The target is a DUF6894 domain-containing protein from Rhizobiaceae.

Target sequence: MPHFYFNLVDHEGFSGGEEAYAFPDVATALVEAEIVLAEMALDGLPQGPLGRLEVEVLDEARVCVGKVSLELRRQIFP

Starting antibody Fv, numbered sequentially along each chain: VH: EVKLVESGGGLVKPGGSLKLSCAASGFHFRTIYMSWVRQSPEKRLEWVAEVSKDDDSTYYPDTVTGRFTISRDNAKNILYLEMSSLRSEDTAMYYCTRTFYHKIINFYKTYWGQGTLVTVSA VL: DILLTQSPASLSASVGETVTITCRASENIRNNLAWYQQKQGKSPQLLVYNAKKLEEGVPSRFSGSGSDTQFSLKINTLQPEDFGTYYCQHHYSYPYTFGGGTKLEIK

Computed backbone of the complex, before any changes:
């Protein structure tokens, strides 16, 4: 089963875990990244009006094999 | 706005019991790790209990195991700490904390309430 | 249990100076370290998480560095509001222990 690393990209730059996690394929690893982003949005992140977070999925060689972005936009109508 | 408001502190004699409460608002209570951290009169900080977001598993250091019980009521958004067999060394300011933890991205951030004072003396 | 050793235990500095506080872990904790500031009569406040990441709203004169067993908190151009006590804490494994604190007094 292949292993993947996950990096959060935010306004402070990259941060990520030092452990790899096993998933059947890249598509399944990307679903997990989507779940993490949804949980962070539920916690009220990202803060401020720009509203964007990104998770990079890396293979065992630390090569980026996919990305998931979450962007929140609010519009208040008069 | 996130608020953590502790209550239930007070003066208690050695061997006594006390139940602390922490009312939480401004966040999704069920999706977050909750803990209690105490600060002694000497200003030393000690983590004393945690309840997990995933399965309500609880964790304690040896200093309080068997005497303290953390629990939460997700319907009321209240975190509890039941303390029994209290000793003078349990005298401290008790803080409720919430922690965002997402293991696969190694994201860990902790926020604190205002505290409630527990004094154990004869 | 992982022991966190902070140094110095206290220090005095003038407004405008730069200070560095250190935290040493007894085991490799990677980047699993946070820094807190506690002002007199208040609860601790998060400054830095994951060793180097600055919390939202914290002034850029604060910075965290280090990894594994050696960590530092640097405060550039000290301001009067920086007076207080600073703690490190790890979240690598239970129990989550704290450093003994560093009291910063501004002259």
């Amino acid at each position: 089963m292949p292993h993947f690393y996950f990096n959060l990209v935010d306004h402070e730059g990259f941060s990520g875990g030092e452990e790899a996690y096993a998933f059947p394929d890249v598509a399944t690893a990307l679903v997990e990244a989507e779940i993490v982003l949804a949980e962070m949005a539920l916690d009220g992140l990202p803060q401020g009006p720009l509203g964007r977070l990104e998770v990079e999925v890396l293979d065992e060689a630390r090569v980026c094999v996919g990305k998931v972005s979450l962007e929140l936009r609010r519009q208040i109508f008069p | 706005e996130v608020k953590l408001v502790e209550s239930g502190g007070g003066l208690v004699k050695p061997g006594g019991s006390l139940k602390l409460s922490c009312a939480a608002s401004g966040f999704h209570f069920r999706t977050i790790y909750m803990s209690w951290v105490r600060q002694s009169p000497e200003k030393r900080l000690e983590w004393v209990a945690e309840v997990s977001k995933d399965d309500d598993s609880t964790y304690y250091p040896d200093t309080v195991t068997g005497r303290f019980t953390i629990s939460r009521d997700n319907a009321k958004n209240i975190l509890y700490l039941e303390m029994s067999s209290l000793r003078s060394e349990d005298t401290a300011m008790y803080y409720c904390t919430r922690t965002f933890y997402h293991k696969i991205i190694n994201f860990y951030k902790t926020y604190w309430g205002q505290g409630t004072l527990v004094t154990v003396s004869a | 249990d992982i022991l966190l050793t902070q140094s110095p235990a206290s220090l005095s500095a003038s407004v405008g100076e730069t200070v560095t506080i250190t935290c040493r872990a007894s085991e490799n904790i990677r980047n699993n370290l946070a820094w807190y500031q506690q002002k007199q009569g208040k609860s601790p406040q998060l400054l830095v998480y994951n060793a180097k990441k600055l919390e939202e709203g914290v002034p850029s004169r604060f910075s965290g560095s280090g990894s594994d067993t050696q960590f530092s908190l640097k405060i550039n151009t000290l301001q009067p509001e920086d007076f207080g006590t600073y703690y490190c804490q790890h979240h690598y494994s239970y129990p989550y222990t704290f450093g003994g604190g560093t009291k910063l007094e501004i002259k």

Every structure and effect described here is computed rather than measured, with each design judged at its predicted binding interface.

## Mutant 1: heavy T31I

The heavy T31I variant shows essentially unchanged predicted binding. In CDR-H1, threonine rests against L42 on a target helix, and isoleucine does the same. The greasier side chain suits a leucine neighbor but finds no new partner, so the starting design remains the parent.

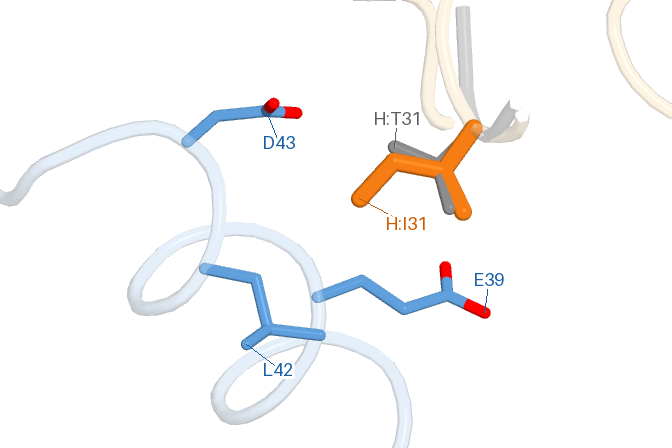
Heavy T31I near target E39, L42 and D43, with the old side chain in gray, the new one in orange and target residues in blue. Throughout, dashed lines are the polar contacts of just the one model drawn; the discussion ignores those that don't recur across predictions.

## Mutant 2: heavy K103A/I104V

Under heavy K103A/I104V, predicted binding is worse. In the parent's CDR-H3, K103 only brushes target E19 and Y21, while I104 nestles among target F6, Y21, E32 and V36. Trimming both may leave this largely hydrophobic patch underfilled, but the mutant cannot be placed reliably on the target, and neither edit can be singled out. Both are dropped.

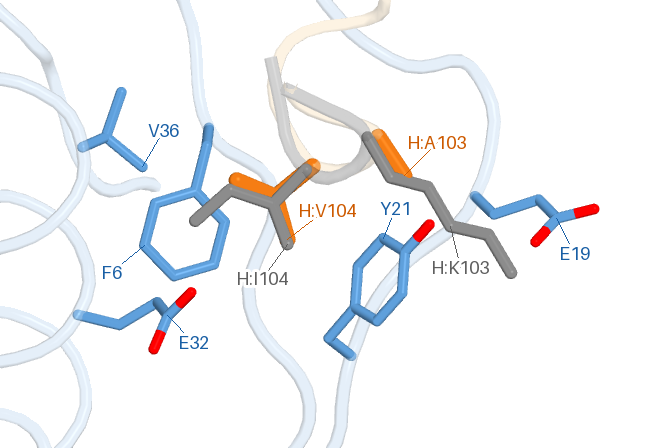
Heavy K103A/I104V with target F6, E19, Y21, E32 and V36.

## Mutant 3: heavy F100L

The heavy F100L variant is predicted to bind the target more avidly than the parent. This CDR-H3 position lies against target D43 both before and after, so the contacts do not explain the gain. Perhaps a smaller, more flexible side chain fits beside the aspartate more comfortably than a rigid ring. This mutant becomes the parent.

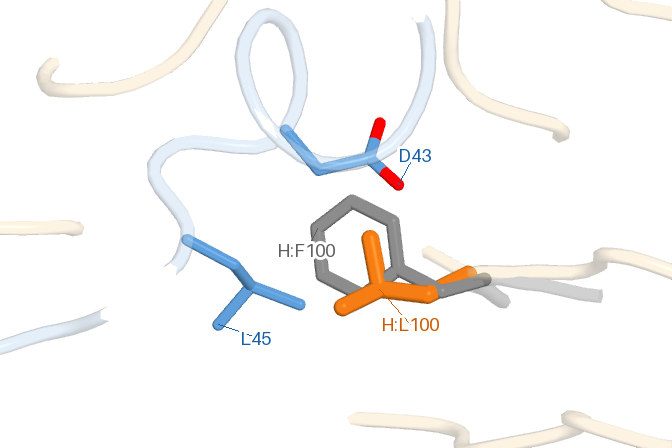
Heavy F100L with target D43 and L45.

## Mutant 4: heavy I105V

Heavy I105V is predicted to bind more tightly than the parent. Isoleucine touches F6 and L8 on a target strand and V36 and M40 on the helix. Valine keeps F6, L8 and V36, and trades M40 for V55.

Elsewhere, light R30 gains a salt bridge to target E18 and light K53 one to target D10, while heavy H102 loses its contact with target V36 and its hydrogen bond to E39. The shorter side chain may let the antibody settle differently while still filling the hydrophobic patch. The edit is carried forward.

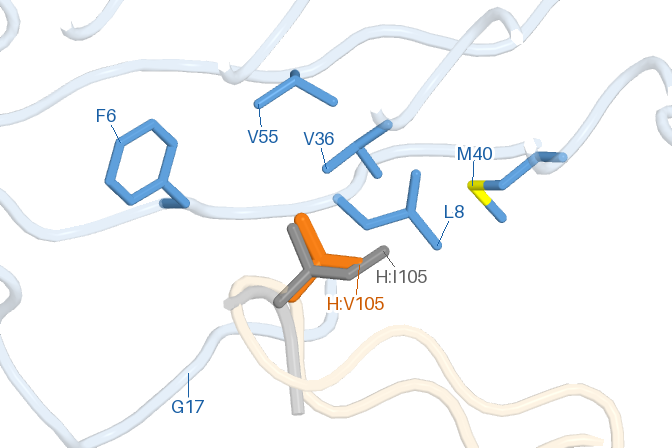
Heavy I105V with target F6, L8, G17, V36, M40 and V55.

## Mutant 5: heavy I32R/light E56Y

Following heavy I32R/light E56Y, the target is expected to be bound less well than by the parent. Heavy I32 only grazes target D43, whereas arginine forms a salt bridge with it. Light position 56 rests against target Q47 as either residue.

Meanwhile, heavy V105 loses target V55 and heavy F107 loses target L45. These hydrophobic losses may outweigh the new charge pair, though we cannot tell which edit causes them. Neither is kept.

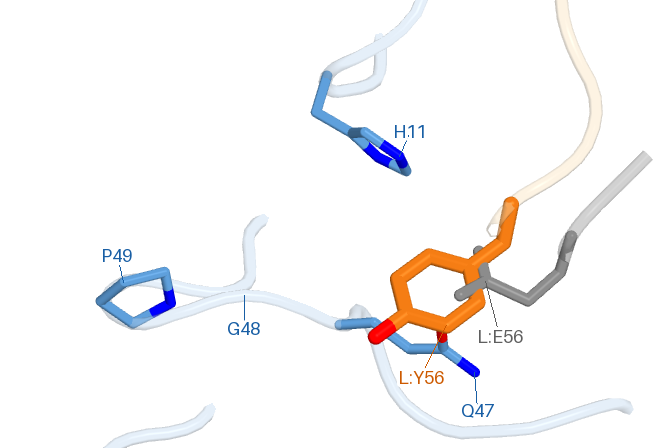
Light E56Y with target H11, Q47, G48 and P49.

## Mutant 6: heavy I32Y

If you make heavy I32Y, predicted binding stays put. Tyrosine reaches further than isoleucine, leaning on target D43 and hydrogen-bonding to it. Heavy R98 also gains a salt bridge to D43, and heavy T31 and L100 pick up target E39 and M40, respectively.

In exchange, heavy H102 gives up target M40 and its own hydrogen bond to D43, and heavy V105 loses target V36. The gains and losses appear to cancel, and the parent stays.

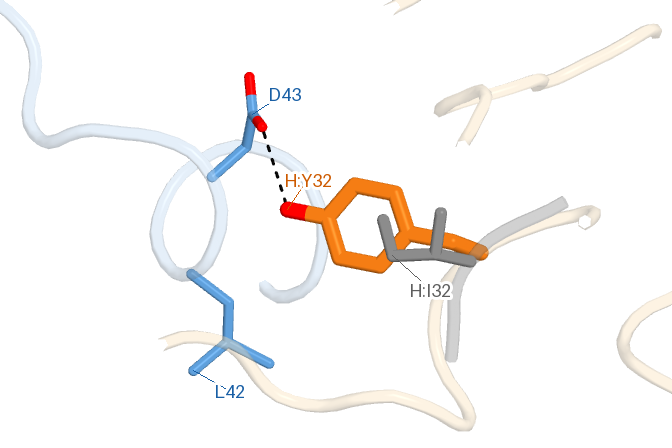
Heavy I32Y with target L42 and D43.

## Mutant 7: heavy K103Y/F107W

The heavy K103Y/F107W variant shows sharply reduced predicted binding. Tyrosine at 103 replaces a glancing contact with a closer fit against target Y21, including a backbone hydrogen bond. Tryptophan at 107 keeps phenylalanine's contacts with target L8 and M40 but loses L45.

Nearby, heavy V105 loses target V55, and heavy H102 shifts its hydrogen bond from target D43 to E39. The extra bulk may unseat CDR-H3, although either ring could be responsible. Both edits are discarded.

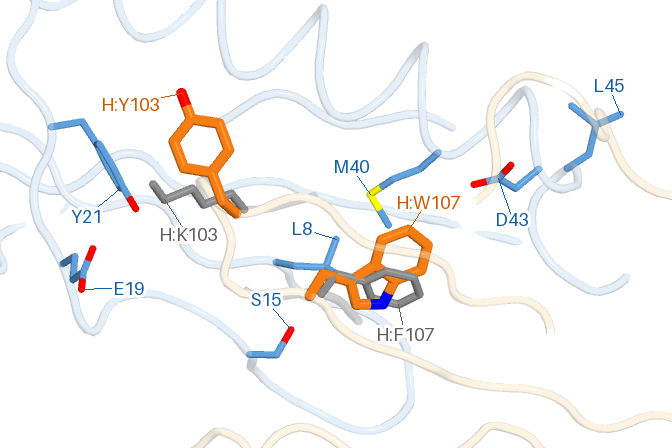
Heavy K103Y/F107W with target L8, S15, E19, Y21, M40, D43 and L45.

## Mutant 8: light E55D

Under light E55D, modelled binding is essentially unaffected. The CDR-L2 glutamate just skims target Q47, and the shorter aspartate keeps the charge but has no consistent partner on the target. That faint contact seems to be worth little. The parent is retained.

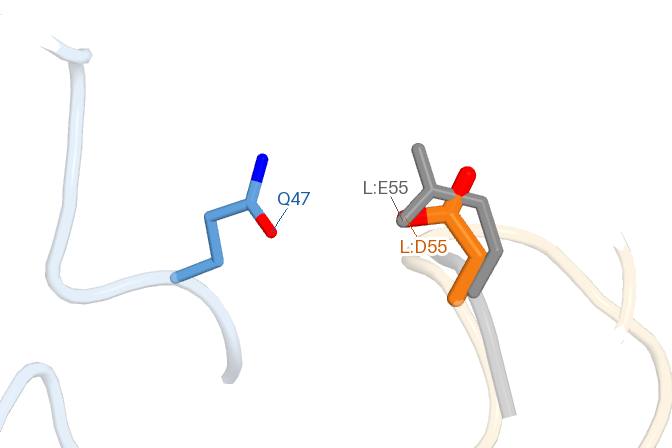
Light E55D with target Q47.

## Mutant 9: light N32Y

The light N32Y variant is expected to bind about as well as the parent. The CDR-L1 asparagine makes no lasting contact with the target, and tyrosine only just reaches E19 in a target loop. The ring probably buries too little surface to matter, and it is not adopted.

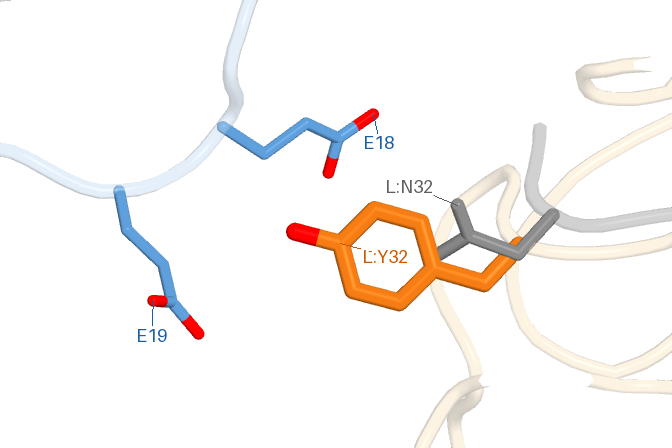
Light N32Y with target E18 and E19.

## Mutant 10: heavy K109Y/light L54N

Heavy K109Y/light L54N is predicted to bind far more loosely than the parent. Heavy K109 brushes target L45 and Q47, contacts that tyrosine does not hold. Light position 54 stays at the fringe of target E12, while light E56 loses target Q47.

Such small contact changes do not account for so large a drop. Removing a positive charge near an acidic target could contribute, as could a change in loop shape. Neither edit goes forward.

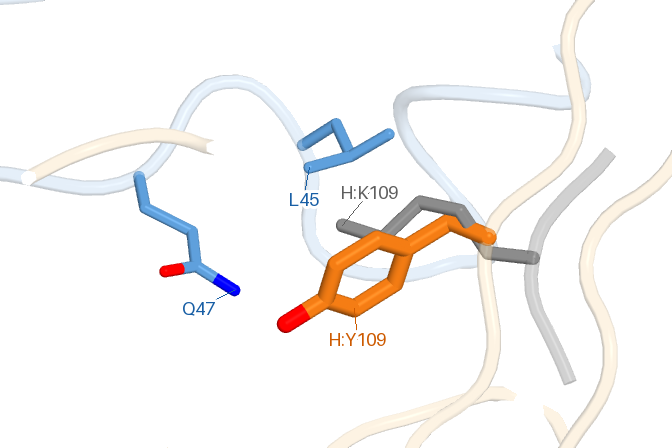
Heavy K109Y with target L45 and Q47.

## Mutant 11: heavy V105A/light E56H

Following heavy V105A/light E56H, the target is expected to be bound much less well than by the parent. In the parent, heavy V105 sits among target F6, L8, V36 and V55, and light E56 lies against target Q47. The mutant has no dependable modelled placement, so its contacts are unknown.

Alanine may be too small for a patch where valine improved on isoleucine, but the histidine could also be at fault. The parent stands.

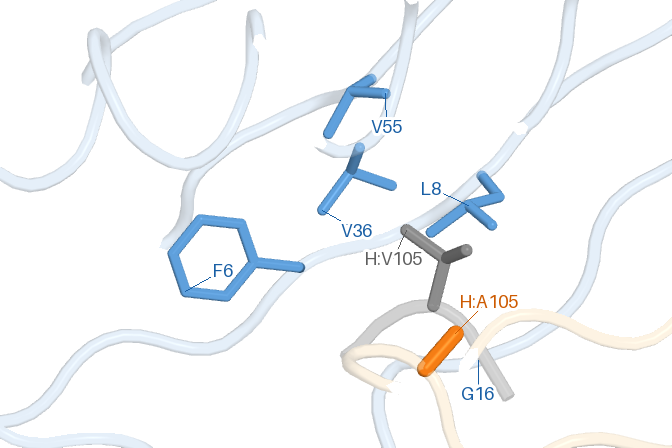
Heavy V105A with target F6, L8, G16, V36 and V55.

## Mutant 12: heavy N106F

If you make heavy N106F, predicted binding goes down steeply. Asparagine lightly touches target G16 and G17, and phenylalanine presses against both. Glycines offer mostly backbone, so the ring may cover polar groups without giving them a partner, or strain the shape of CDR-H3. Closer contact is no help here, and the edit is dropped.

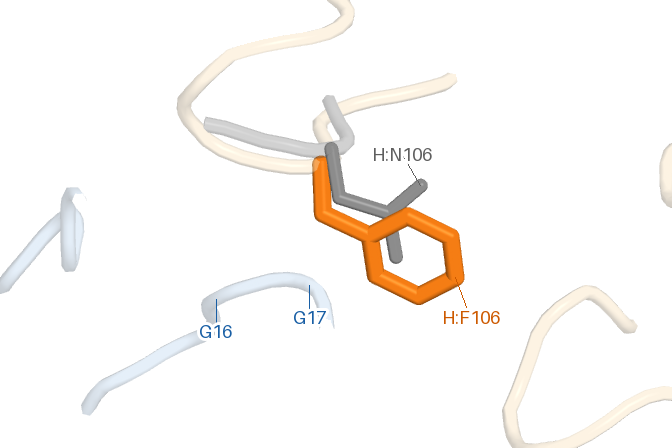
Heavy N106F with target G16 and G17.

## Mutant 13: light L54G

The light L54G variant shows little change in predicted binding. Leucine and glycine are both in marginal contact with target E12, so this side chain seems dispensable. That hints that heavy K109Y drove the drop in mutant 10, though asparagine need not behave like glycine. The parent is unchanged.

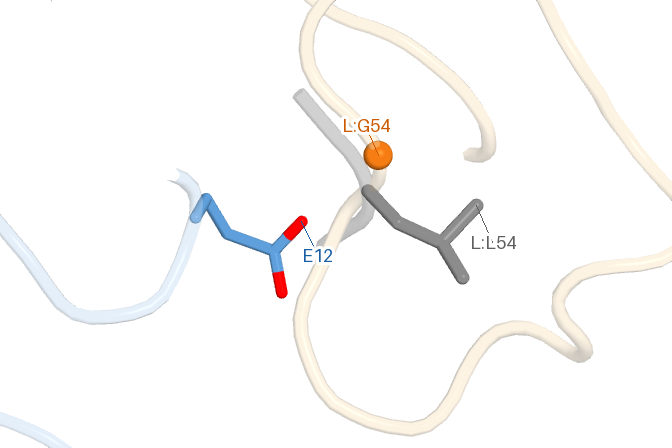
Light L54G with target E12.

## Mutant 14: heavy K103R

Under heavy K103R, computed binding is about the same. Where lysine grazes target E19 and Y21, arginine forms a salt bridge with the first and lies against the second. The charge pair may gain little because it has to compete with water. Lysine stays.

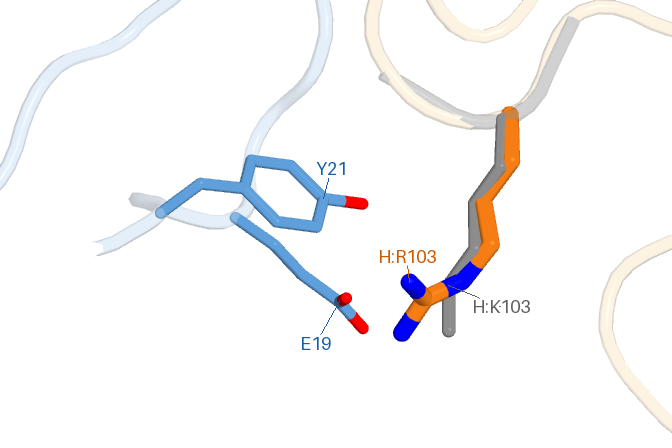
Heavy K103R with target E19 and Y21.

## Mutant 15: heavy T31I/I32Y

The heavy T31I/I32Y variant is predicted to bind more avidly than the parent. Heavy T31 has no stable target contact in this parent, whereas isoleucine lies across target E39 and L42. Heavy Y32 again rests on target D43 and hydrogen-bonds to it.

As with I32Y alone, heavy R98 pairs with D43 and heavy L100 reaches target M40, at the cost of some heavy H102 and V105 contacts. This time heavy H28 also gains target L42.

Each edit was neutral alone, although T31I was tested on an earlier parent. Together they may seat CDR-H1 more fully along the helix. Both are carried forward.

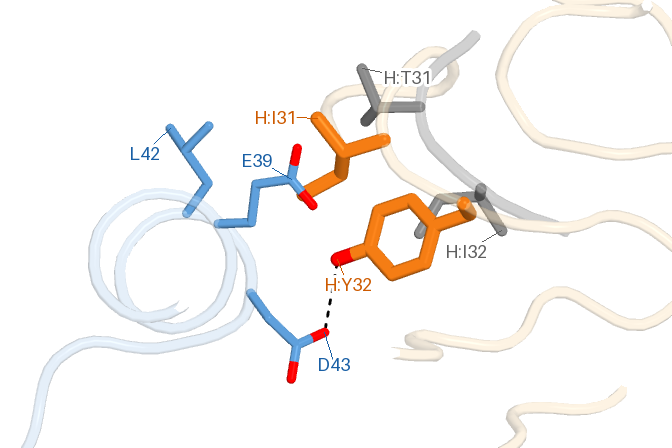
Heavy T31I/I32Y with target E39, L42 and D43.

## Mutant 16: heavy K103R

Heavy K103R, made on the new parent, is probably indistinguishable from it in predicted binding. Lysine now already lies against target Y21 and makes a backbone hydrogen bond to it. Arginine reproduces both interactions and adds nothing evident, so lysine is kept.

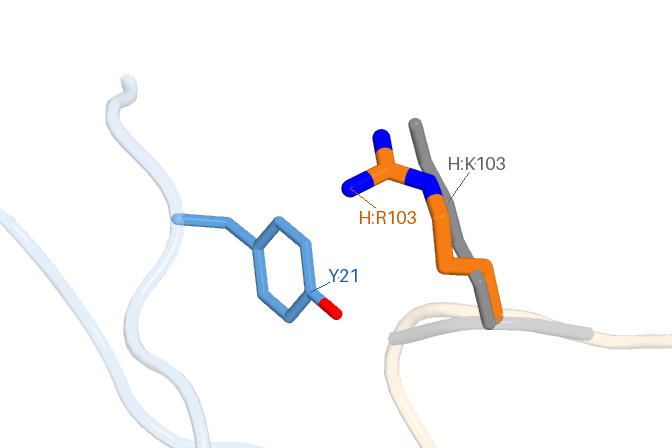
Heavy K103R with target Y21.

## Mutant 17: light N31S

Following light N31S, the target is expected to be bound as well as by the parent. Neither small polar residue makes sustained contact with the target from this CDR-L1 position, which fits the neutral result. The edit is not taken up.

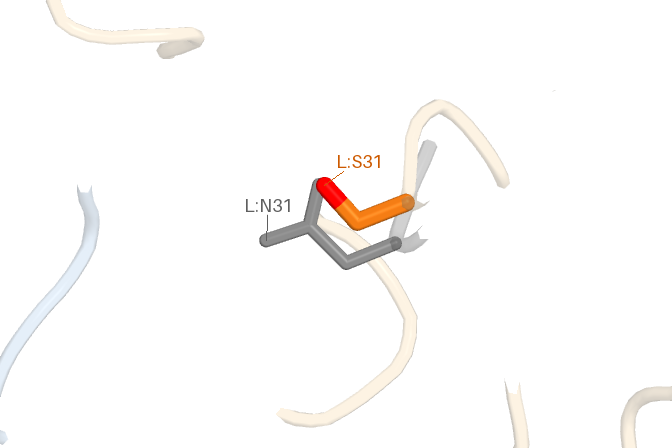
Light N31S, with no target residue close enough to be drawn.

## Mutant 18: heavy I31L

If you make heavy I31L, predicted binding goes down. Leucine keeps isoleucine's contacts with target E39 and L42 and adds D43, but heavy L100 loses target M40. The two side chains are the same size, so shape is the likely cause: branching further from the backbone may shift how the antibody sits on the helix. Isoleucine stays.

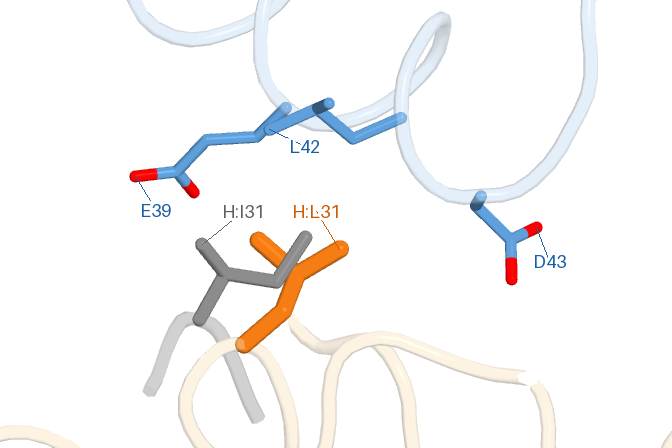
Heavy I31L with target E39, L42 and D43.

## What the target wants

The best design is mutant 15, which carries heavy T31I/I32Y/F100L/I105V and the original light chain. It is predicted to bind far better than the starting design, with moderate confidence in the modelled interface.

Final sequence: VH: EVKLVESGGGLVKPGGSLKLSCAASGFHFRIYYMSWVRQSPEKRLEWVAEVSKDDDSTYYPDTVTGRFTISRDNAKNILYLEMSSLRSEDTAMYYCTRTLYHKIVNFYKTYWGQGTLVTVSA VL: DILLTQSPASLSASVGETVTITCRASENIRNNLAWYQQKQGKSPQLLVYNAKKLEEGVPSRFSGSGSDTQFSLKINTLQPEDFGTYYCQHHYSYPYTFGGGTKLEIK

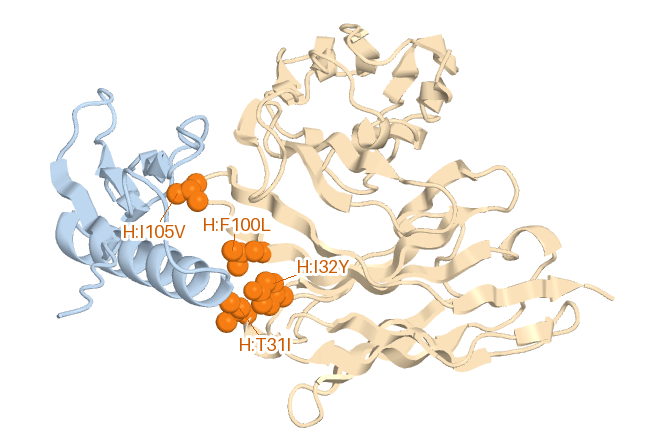
The whole final complex, with the target in pale blue, the binder in pale orange and the side chains that differ from the start as orange spheres.

The predictions favor a CDR-H3 that fills the hydrophobic patch formed by target F6, L8, Y21, V36 and M40 with well-sized side chains. Heavy I104, V105 and F107 do this job, with valine preferred to isoleucine at 105. At heavy 100, beside target M40 and D43, leucine is preferred to phenylalanine.

Along the target helix, they favor heavy I31 against E39 and L42, paired with heavy Y32 hydrogen-bonding to D43. Basic and polar residues meet the surrounding acids: heavy R98 and K109 at D43, heavy K53 and H102 at E39, light R30 at E18 and E19, and light K53 at D10. Most of these binder residues were never varied, so their roles rest on the modelled contacts. Heavy 103, against target Y21, accepts lysine or arginine, and single edits at light 31, 32, 54 and 55 make little difference.

The predictions argue against phenylalanine at heavy 106 and leucine at heavy 31. Less certainly, because the edits came in pairs, they also discourage shrinking heavy I104 or V105, putting bulkier aromatics at heavy 103 and 107, and replacing heavy K109. An added salt bridge is not enough by itself to improve predicted binding, and the gains come from adjusting the size and shape of uncharged side chains against the helix and the patch beside it.